The target is an acetyltransferase from Actinomycetes.

Target sequence: MDVAVSDAPERKRYEARTGDEVAGFAEYMLTDEMIVFTHTEVDPAYEGKGVGGALVRGALDHVRGSGRSVLPLCPFVKGWIQRHPDYADMVYKGRPSRVSD

Starting nanobody, numbered sequentially along the chain: QVQLVESGGGLVQAGGSLRLSCAASGRILSDSLFGWFRQAPGKEREFVAVVKWSSGSADYAHSVKGRFTISRDNAKNTVYLQMNSLKPEDTAVYYCAVIQPVDPFNAEIYWGQGTQVTVSS

Structure prediction before any mutation:
Amino acid sequence: MDVAVSDAPERKRYEARTGDEVAGFAEYMLTDEMIVFTHTEVDPAYEGKGVGGALVRGALDHVRGSGRSVLPLCPFVKGWIQRHPDYADMVYKGRPSRVSD
Amino acid sequence: QVQLVESGGGLVQAGGSLRLSCAASGRILSDSLFGWFRQAPGKEREFVAVVKWSSGSADYAHSVKGRFTISRDNAKNTVYLQMNSLKPEDTAVYYCAVIQPVDPFNAEIYWGQGTQVTVSS
């Protein structure tokens, strides 16, 4: 189904809307360098209709223009990126570190 | 280099509380995130809570919202996780992490060794 994906910074989330209704959202936290996705939710009434995928794709396309990298703490966004490697270049990659005794 | 030492884990009955601490040594950049993650046997490590070092602004996995509170004390280089209303499904090794951005696409991530939390019924 067709949804409009937009940033709602006052609510710290991207929203997928159909008409006046929010069909899904992806919550985030910002730093200077990163956008950190913490929770994603699709309204049960819209499950199986491609809303989640459209939401993540629309959000990441918008983030690409912002100059921030993505830290996907949310399993939905993380899993989506894993299935769409064209977006892997946006993912914030940490370096391995050692725990000192 | 940043070193992290977790403490405060243990065995607790369901409904109980524990407070975890994560003491950091070394320089913490103002744009860093501190987080708590957990790993139960046979499962992947999962996000629990995150706090911005500079502002103290926090967010949570929805499974722990309302029960867990992350906080930080900049003067002590320490982050805390207050865990209330504990459930057996909260049983896991809890890891502290700090994520320090070094440029737009790279961070340094430092992990602690973990502390066991066991919630009995």

All structures and outcomes here are computed, with designs judged by their predicted interfaces rather than by experiment.

## Candidate 1: CDR2 and CDR3

The changes are K52L + D103E + P104Q. Binder K52 lies against target M29 and hydrogen-bonds to the target's L30 backbone. Binder D103 grazes target E33 and Y92, and the P104 backbone bonds to target S69.

The candidate scores above the start and becomes the running best. L52 rests on target M29 and T31, E103 only brushes Y92, and Q104 bonds to the target's G67 backbone. Binder F105 now engages target S69 and M90. A nonpolar neighbor may suit M29, and removing proline may let CDR3 settle, but neither effect is isolated.

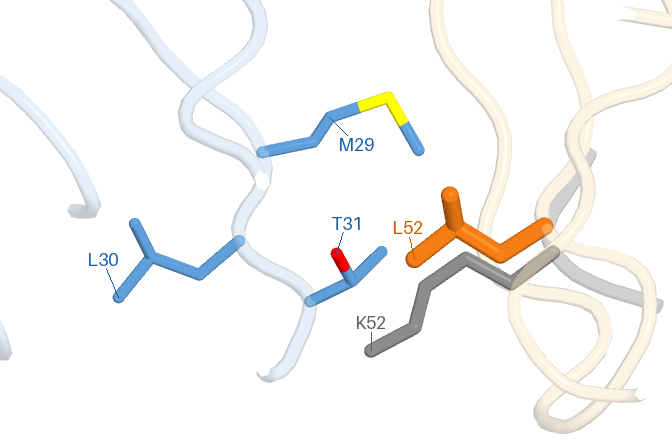
K52L beside target M29, L30 and T31, with the old side chain gray, the new one orange and target residues blue. Dashes in these pictures mark polar contacts in a single prediction; the description keeps to bonds found in a majority of the models.

## Candidate 2: Along CDR3

Next comes I99L + E103L + F105Y. Binder I99 touches target L71, and E103 skims target Y92. Binder F105 sits on target S69 and M90, with backbone hydrogen bonds to S69 and K93.

It comes out behind in the prediction. L99 adds target M34 and Y92, and L103 grazes target E33, but Y105 retains only faint contact with target S69 and K93. Its added hydroxyl may fit poorly there.

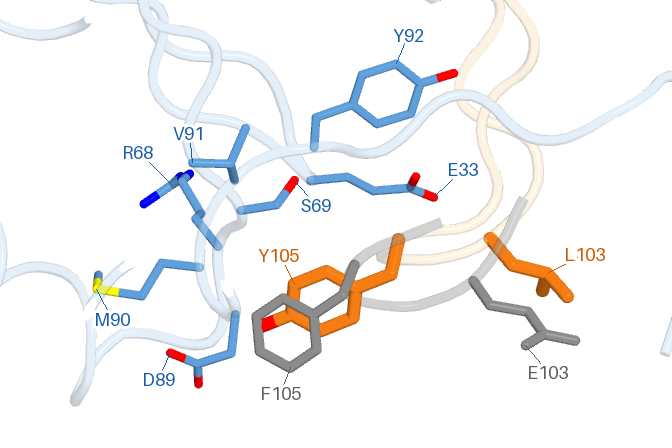
F105Y and E103L near target E33, S69, M90 and Y92.

## Candidate 3: Positions 52, 101 and 106

In L52I + P101I + N106H, the outgoing L52 touches target M29 and T31, P101 touches target E33, M34 and Y92, and N106 brushes target Y92 and K93.

The score is about level, so the running best stays. Both isoleucines keep their predecessors' partners, suggesting that similar nonpolar groups can serve, and H106 remains marginal. Binder D31 gains a hydrogen bond to target T31, while the bonds to target G67 and S69 disappear.

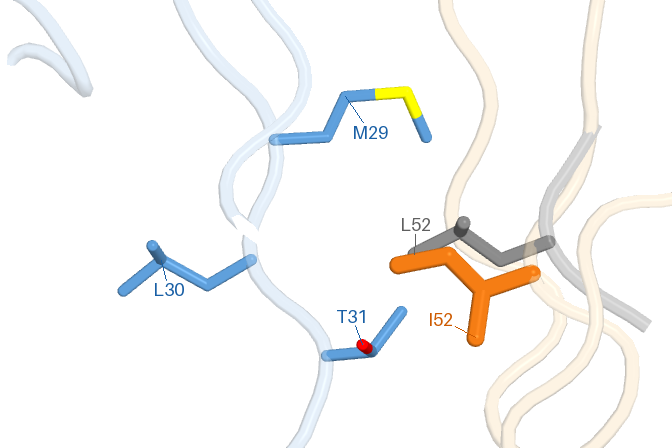
L52I with target M29, L30 and T31.

## Candidate 4: Methionine and lysine

L52M + P101K replaces the leucine on target M29 and T31 and the proline on target E33, M34 and Y92.

This pair scores far below the running best. The binder shifts, M52 scarcely reaches target T31, and K101 finds no lasting partner. A long, charged side chain probably fits badly against M34 and Y92, though methionine may share the blame.

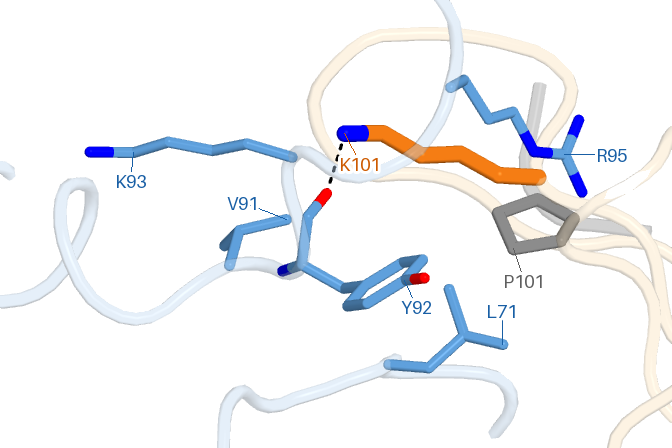
P101K with target L71, Y92, K93 and R95.

## Candidate 5: CDR1 and CDR2

Here the changes are D31H + V50S. Binder D31 sits near the like charge of target E33, while V50 contacts target M29 and L73.

The prediction puts it far behind, with no reliable binding arrangement. Serine is small and polar, so losing valine's hydrophobic contact may outweigh any relief of charge repulsion.

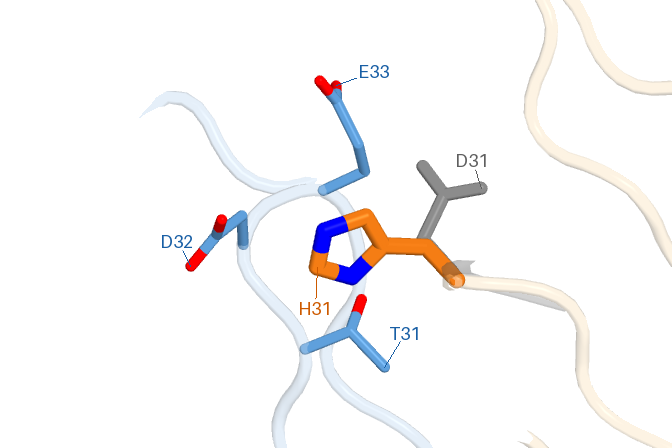
D31H near target T31, D32 and E33.

## Candidate 6: Positions 33 and 101

L33F + P101N alters two neighbors of target M34. Binder L33 also touches target V36, and P101 touches target E33 and Y92.

The result is far below the running best. F33 adds target M29 and T31, but binder L52 loses M29, N101 keeps only target E33, and the bonds to target G67 and S69 vanish. The ring may crowd its neighbors, while polar asparagine may be a poor partner for Y92.

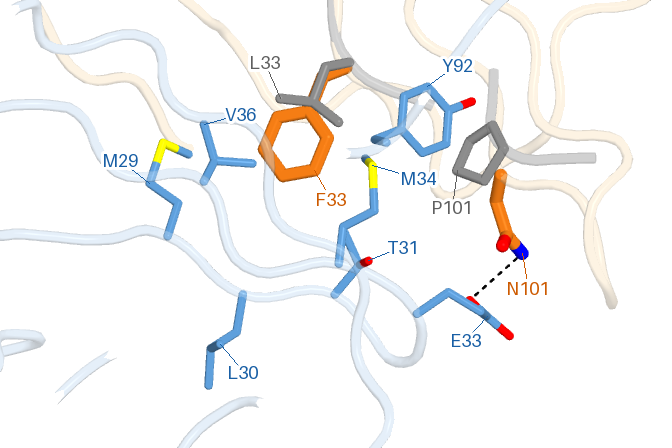
L33F and P101N around target M29, T31, E33, M34, V36 and Y92.

## Candidate 7: The end of CDR3

The pair is E108A + I109Y. Binder E108 has no persistent target contact in the running best, and I109 lies on target G94.

This candidate comes out ahead, and both changes carry forward. A108 still has no partner, whereas Y109 covers target G94 and P96. Aromatic rings often lie well against glycine and proline, which may explain the gain, although removing the glutamate could contribute.

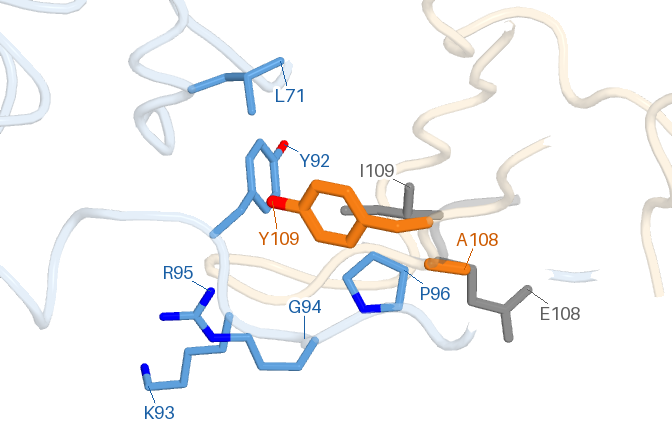
I109Y and E108A alongside the target's Y92 to P96 stretch.

## Candidate 8: Positions 105 and 109

F105D + Y109S exchanges two rings, one on target S69 and M90, the other on target G94 and P96.

It scores far below the running best, and the model cannot place the binder with confidence. Small polar replacements probably remove too much packing, and aspartate also brings a charge toward M90.

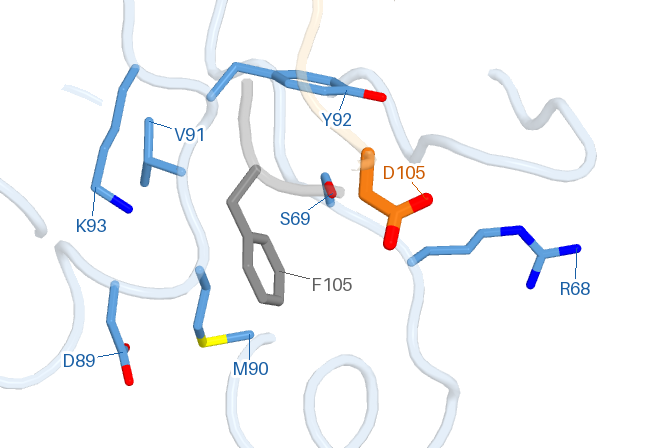
F105D near target S69, D89, M90 and K93.

## Candidate 9: Lysine and isoleucine

L52K + Y109I restores two starting residues. Currently, binder L52 touches target M29 and T31, and Y109 touches target G94 and P96.

The reversion falls behind in the prediction. K52 regains its bond to the target's L30 backbone but gives up T31, I109 loses target P96, and binder D59 loses target M29. Broader packing seems more valuable than the recovered bond, though the two positions cannot be separated.

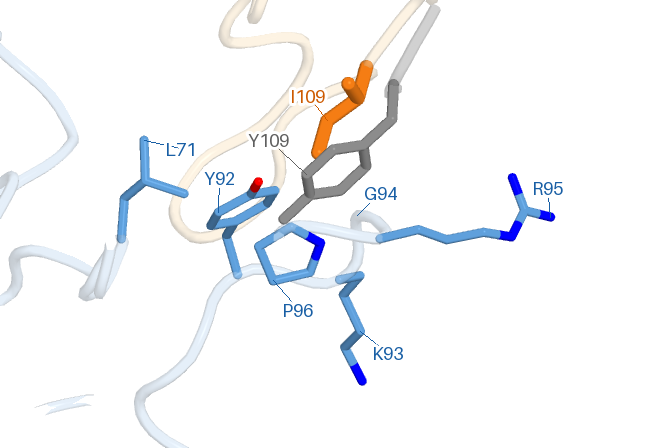
Y109I beside target G94, R95 and P96.

## Candidate 10: Positions 34, 57 and 58

Now consider F34M + S57R + A58T. Binder F34 makes no consistent target contact, S57 grazes target K12 and M29, and A58 brushes M29.

The trio scores above the running best and replaces it. R57 packs against target K12 and M29, so its long aliphatic stem may repay the cost of approaching another positive charge. Binder M34 and T58 add no contacts, but indirect effects remain possible. Meanwhile, binder V50 loses target M29, and P101 loses target M34.

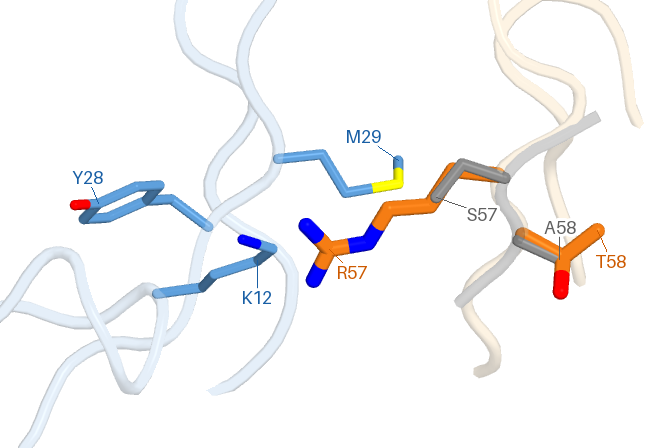
S57R and A58T with target K12, Y28 and M29.

## Candidate 11: Positions 57, 105 and 107

The changes are R57L + F105M + A107T. Binder R57 contacts target K12 and M29, F105 contacts target S69 and M90, and A107 contacts target Y92. Both F105 and A107 pair with the target's K93 backbone.

This design comes out far behind. L57 loses target K12, M105 adds target V91, and T107 adds a backbone bond to target R95. The bonds to target S69 and G67 are gone, but with other contacts gained, the size of the drop is hard to explain.

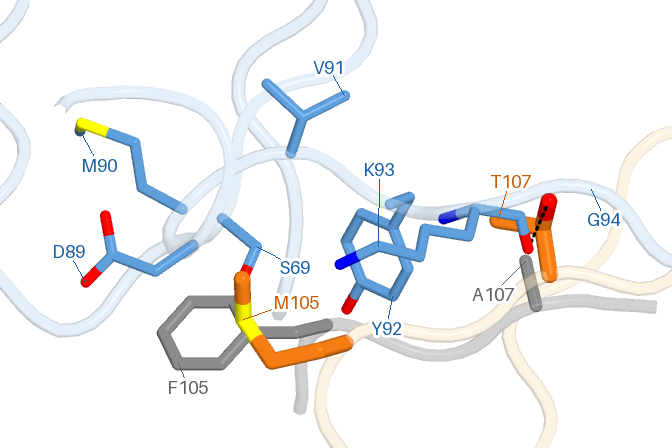
F105M and A107T near target S69, M90, V91, Y92 and K93.

## Candidate 12: Positions 59, 106 and 109

In D59E + N106Y + Y109L, the outgoing D59 touches target M29 and hydrogen-bonds to target T38, close to the acidic E27. Binder N106 skims target Y92 and K93, and Y109 now rests only on target G94.

The candidate scores below the running best. Y106 gains packing and a hydrogen bond with target R95, but E59 loses the T38 bond and L109 slips off G94. The extra length of glutamate may spoil the bonding geometry, and leucine lacks tyrosine's flat face.

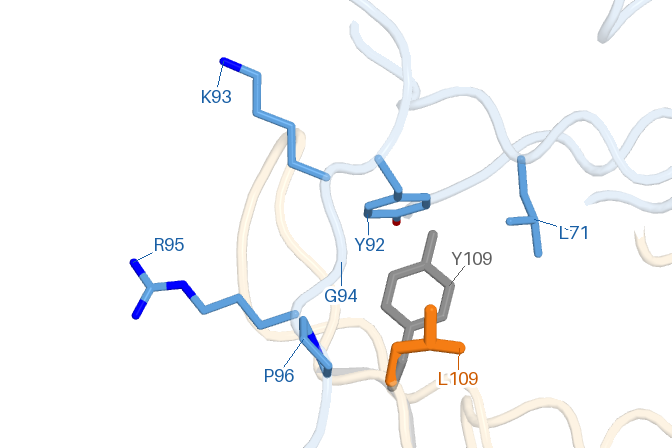
Y109L by target G94, R95 and P96.

## Candidate 13: Positions 33 and 50

L33A + V50I shortens the leucine on target M34 and V36 and enlarges the valine on target L73.

The prediction places it far behind, with the binder repositioned. Both new residues make only glancing contacts, and CDR3 loses its bonds to target G67 and S69, along with P101's contact with target Y92. Moving bulk between these positions apparently fails to preserve the hydrophobic fit.

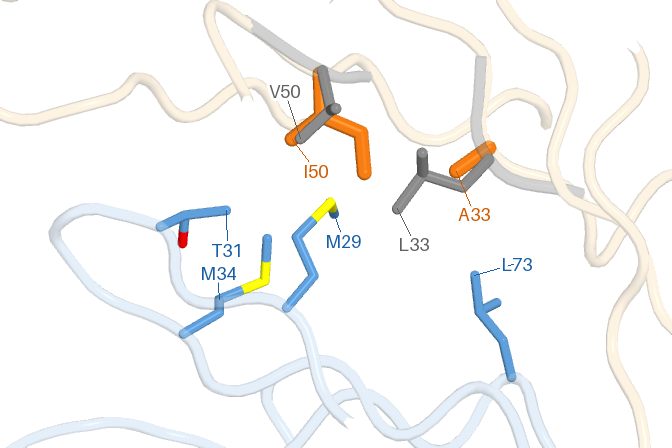
L33A and V50I among target M29, T31, M34 and L73.

## Candidate 14: Positions 57, 59 and 103

R57D + D59I + E103M replaces three charged residues. Binder R57 lies on target K12 and M29, D59 bonds to target T38, and E103 grazes target Y92.

Its score is far below the running best, and no dependable complex emerges. Aspartate complements K12 in charge but lacks arginine's reach, and isoleucine's side chain cannot hydrogen-bond to T38. Either could matter.

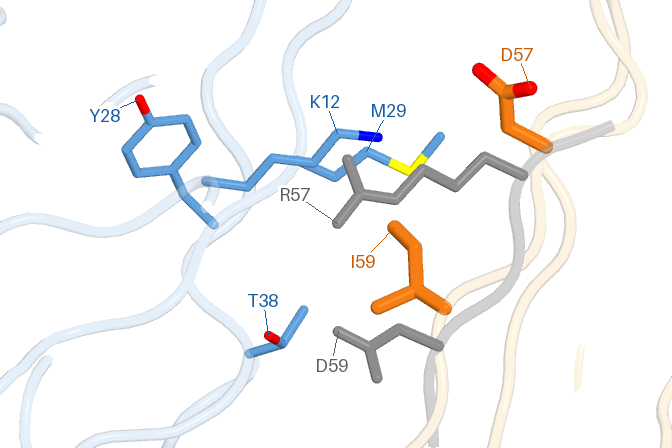
D59I and R57D near target K12, Y28, M29 and T38.

## Candidate 15: Positions 31 and 57

D31T + R57W removes two like-charge pairings: binder D31 near target E33, and binder R57 against target K12, where it also touches M29.

The pair comes out far behind. The binder moves, and neither new residue holds a contact. Binder L52 leaves target M29, and D59 leaves target T38. The bulky tryptophan may not fit where flexible arginine does.

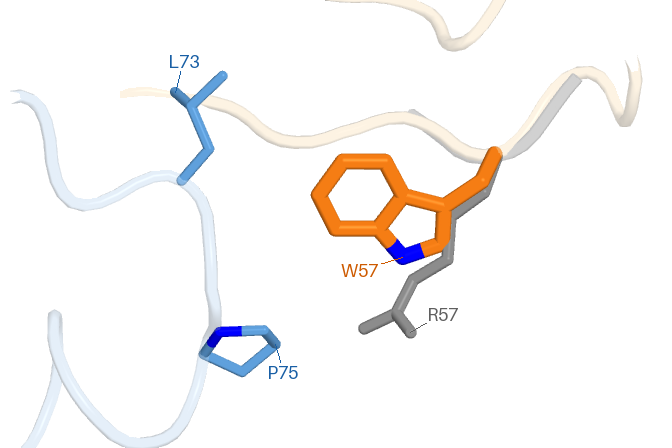
R57W shown with target L73 and P75.

## Candidate 16: Positions 104 and 106

With Q104S + N106W, the outgoing glutamine bonds to the target's G67 backbone, and the asparagine lightly touches target Y92 and K93.

It scores roughly even with the running best and is not carried forward. S104 merely brushes target S69, while W106 lies against target K93 and G94. The new packing may offset the lost bond, or both may matter little.

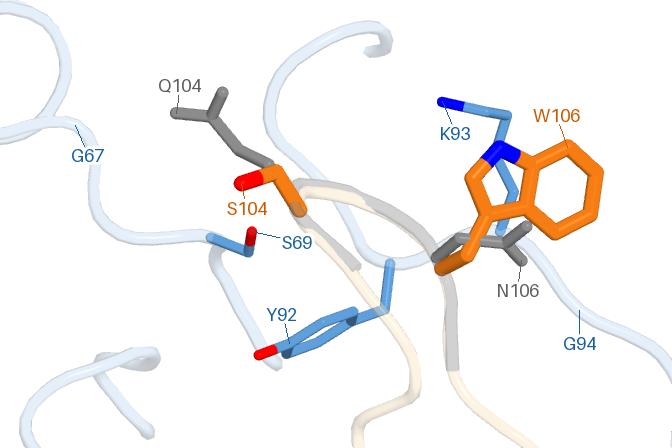
N106W and Q104S with target G67, S69, K93 and G94.

## Candidate 17: Positions 33, 101 and 103

The changes are L33H + P101S + E103D. Binder L33 contacts target M34 and V36, P101 rests on target Y92, and E103 just reaches it.

This candidate scores far below the running best, without a trustworthy placement on the target. Making two nonpolar contacts polar is the likelier cause, since the starting design accommodates D103.

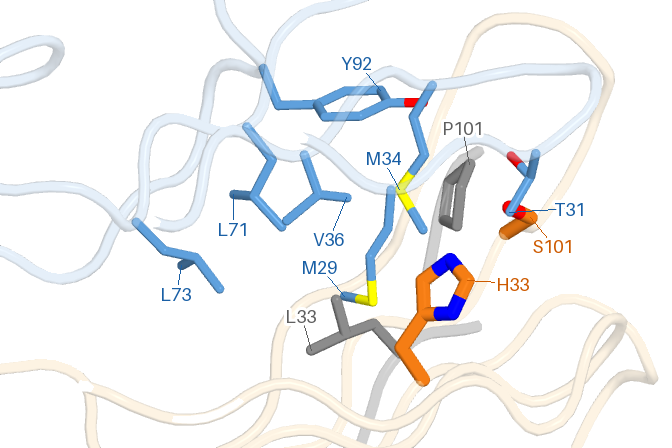
L33H and P101S near target M34, V36, L71 and Y92.

## What the target wants

The best design overall is candidate 10, which comes out far ahead of the start in the prediction and has a confidently modeled interface. It carries F34M + K52L + S57R + A58T + D103E + P104Q + E108A + I109Y.

Final sequence: QVQLVESGGGLVQAGGSLRLSCAASGRILSDSLMGWFRQAPGKEREFVAVVLWSSGRTDYAHSVKGRFTISRDNAKNTVYLQMNSLKPEDTAVYYCAVIQPVEQFNAAYYWGQGTQVTVSS

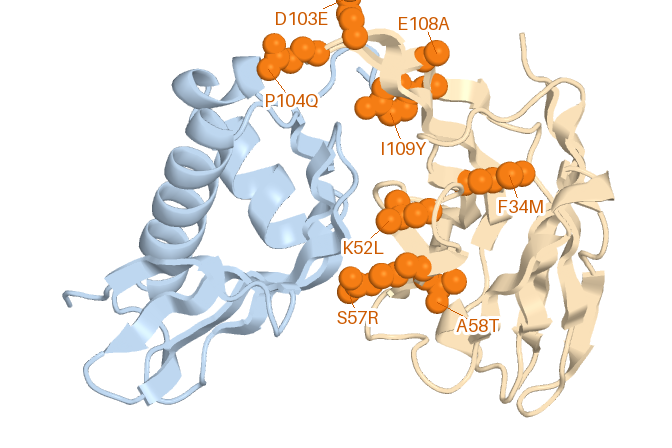
The final complex, with the target pale blue, the binder pale orange and side chains that differ from the start as orange spheres.

Because every candidate combines changes, preferences at single positions are inferences. On the target's strands and neighboring loops, the predictions favor closely fitted nonpolar side chains: binder L33 on target M34 and V36, V50 on L73, leucine or isoleucine at 52 on M29 and T31, and I99 on L71. Framework F37 and F47 also cover target L73. Around this patch, they favor a long, flexible R57 against target K12 and M29 and a short D59 bonding to target T38, while framework H62 meets target H39.

In CDR3, they favor proline or isoleucine at 101 against target Y92, phenylalanine at 105 on S69 and M90, and tyrosine at 109 over G94. The backbones of binder F105 and A107 pair with target K93. Positions 104 and 106 appear more forgiving.

The predictions argue against polar replacements at binder positions 33, 50, 101 and 105, large size changes at 33, and giving up the ring at 109. They also caution against removing a like-charge pairing at the cost of packing or a hydrogen bond, and against adding contacts that displace existing ones.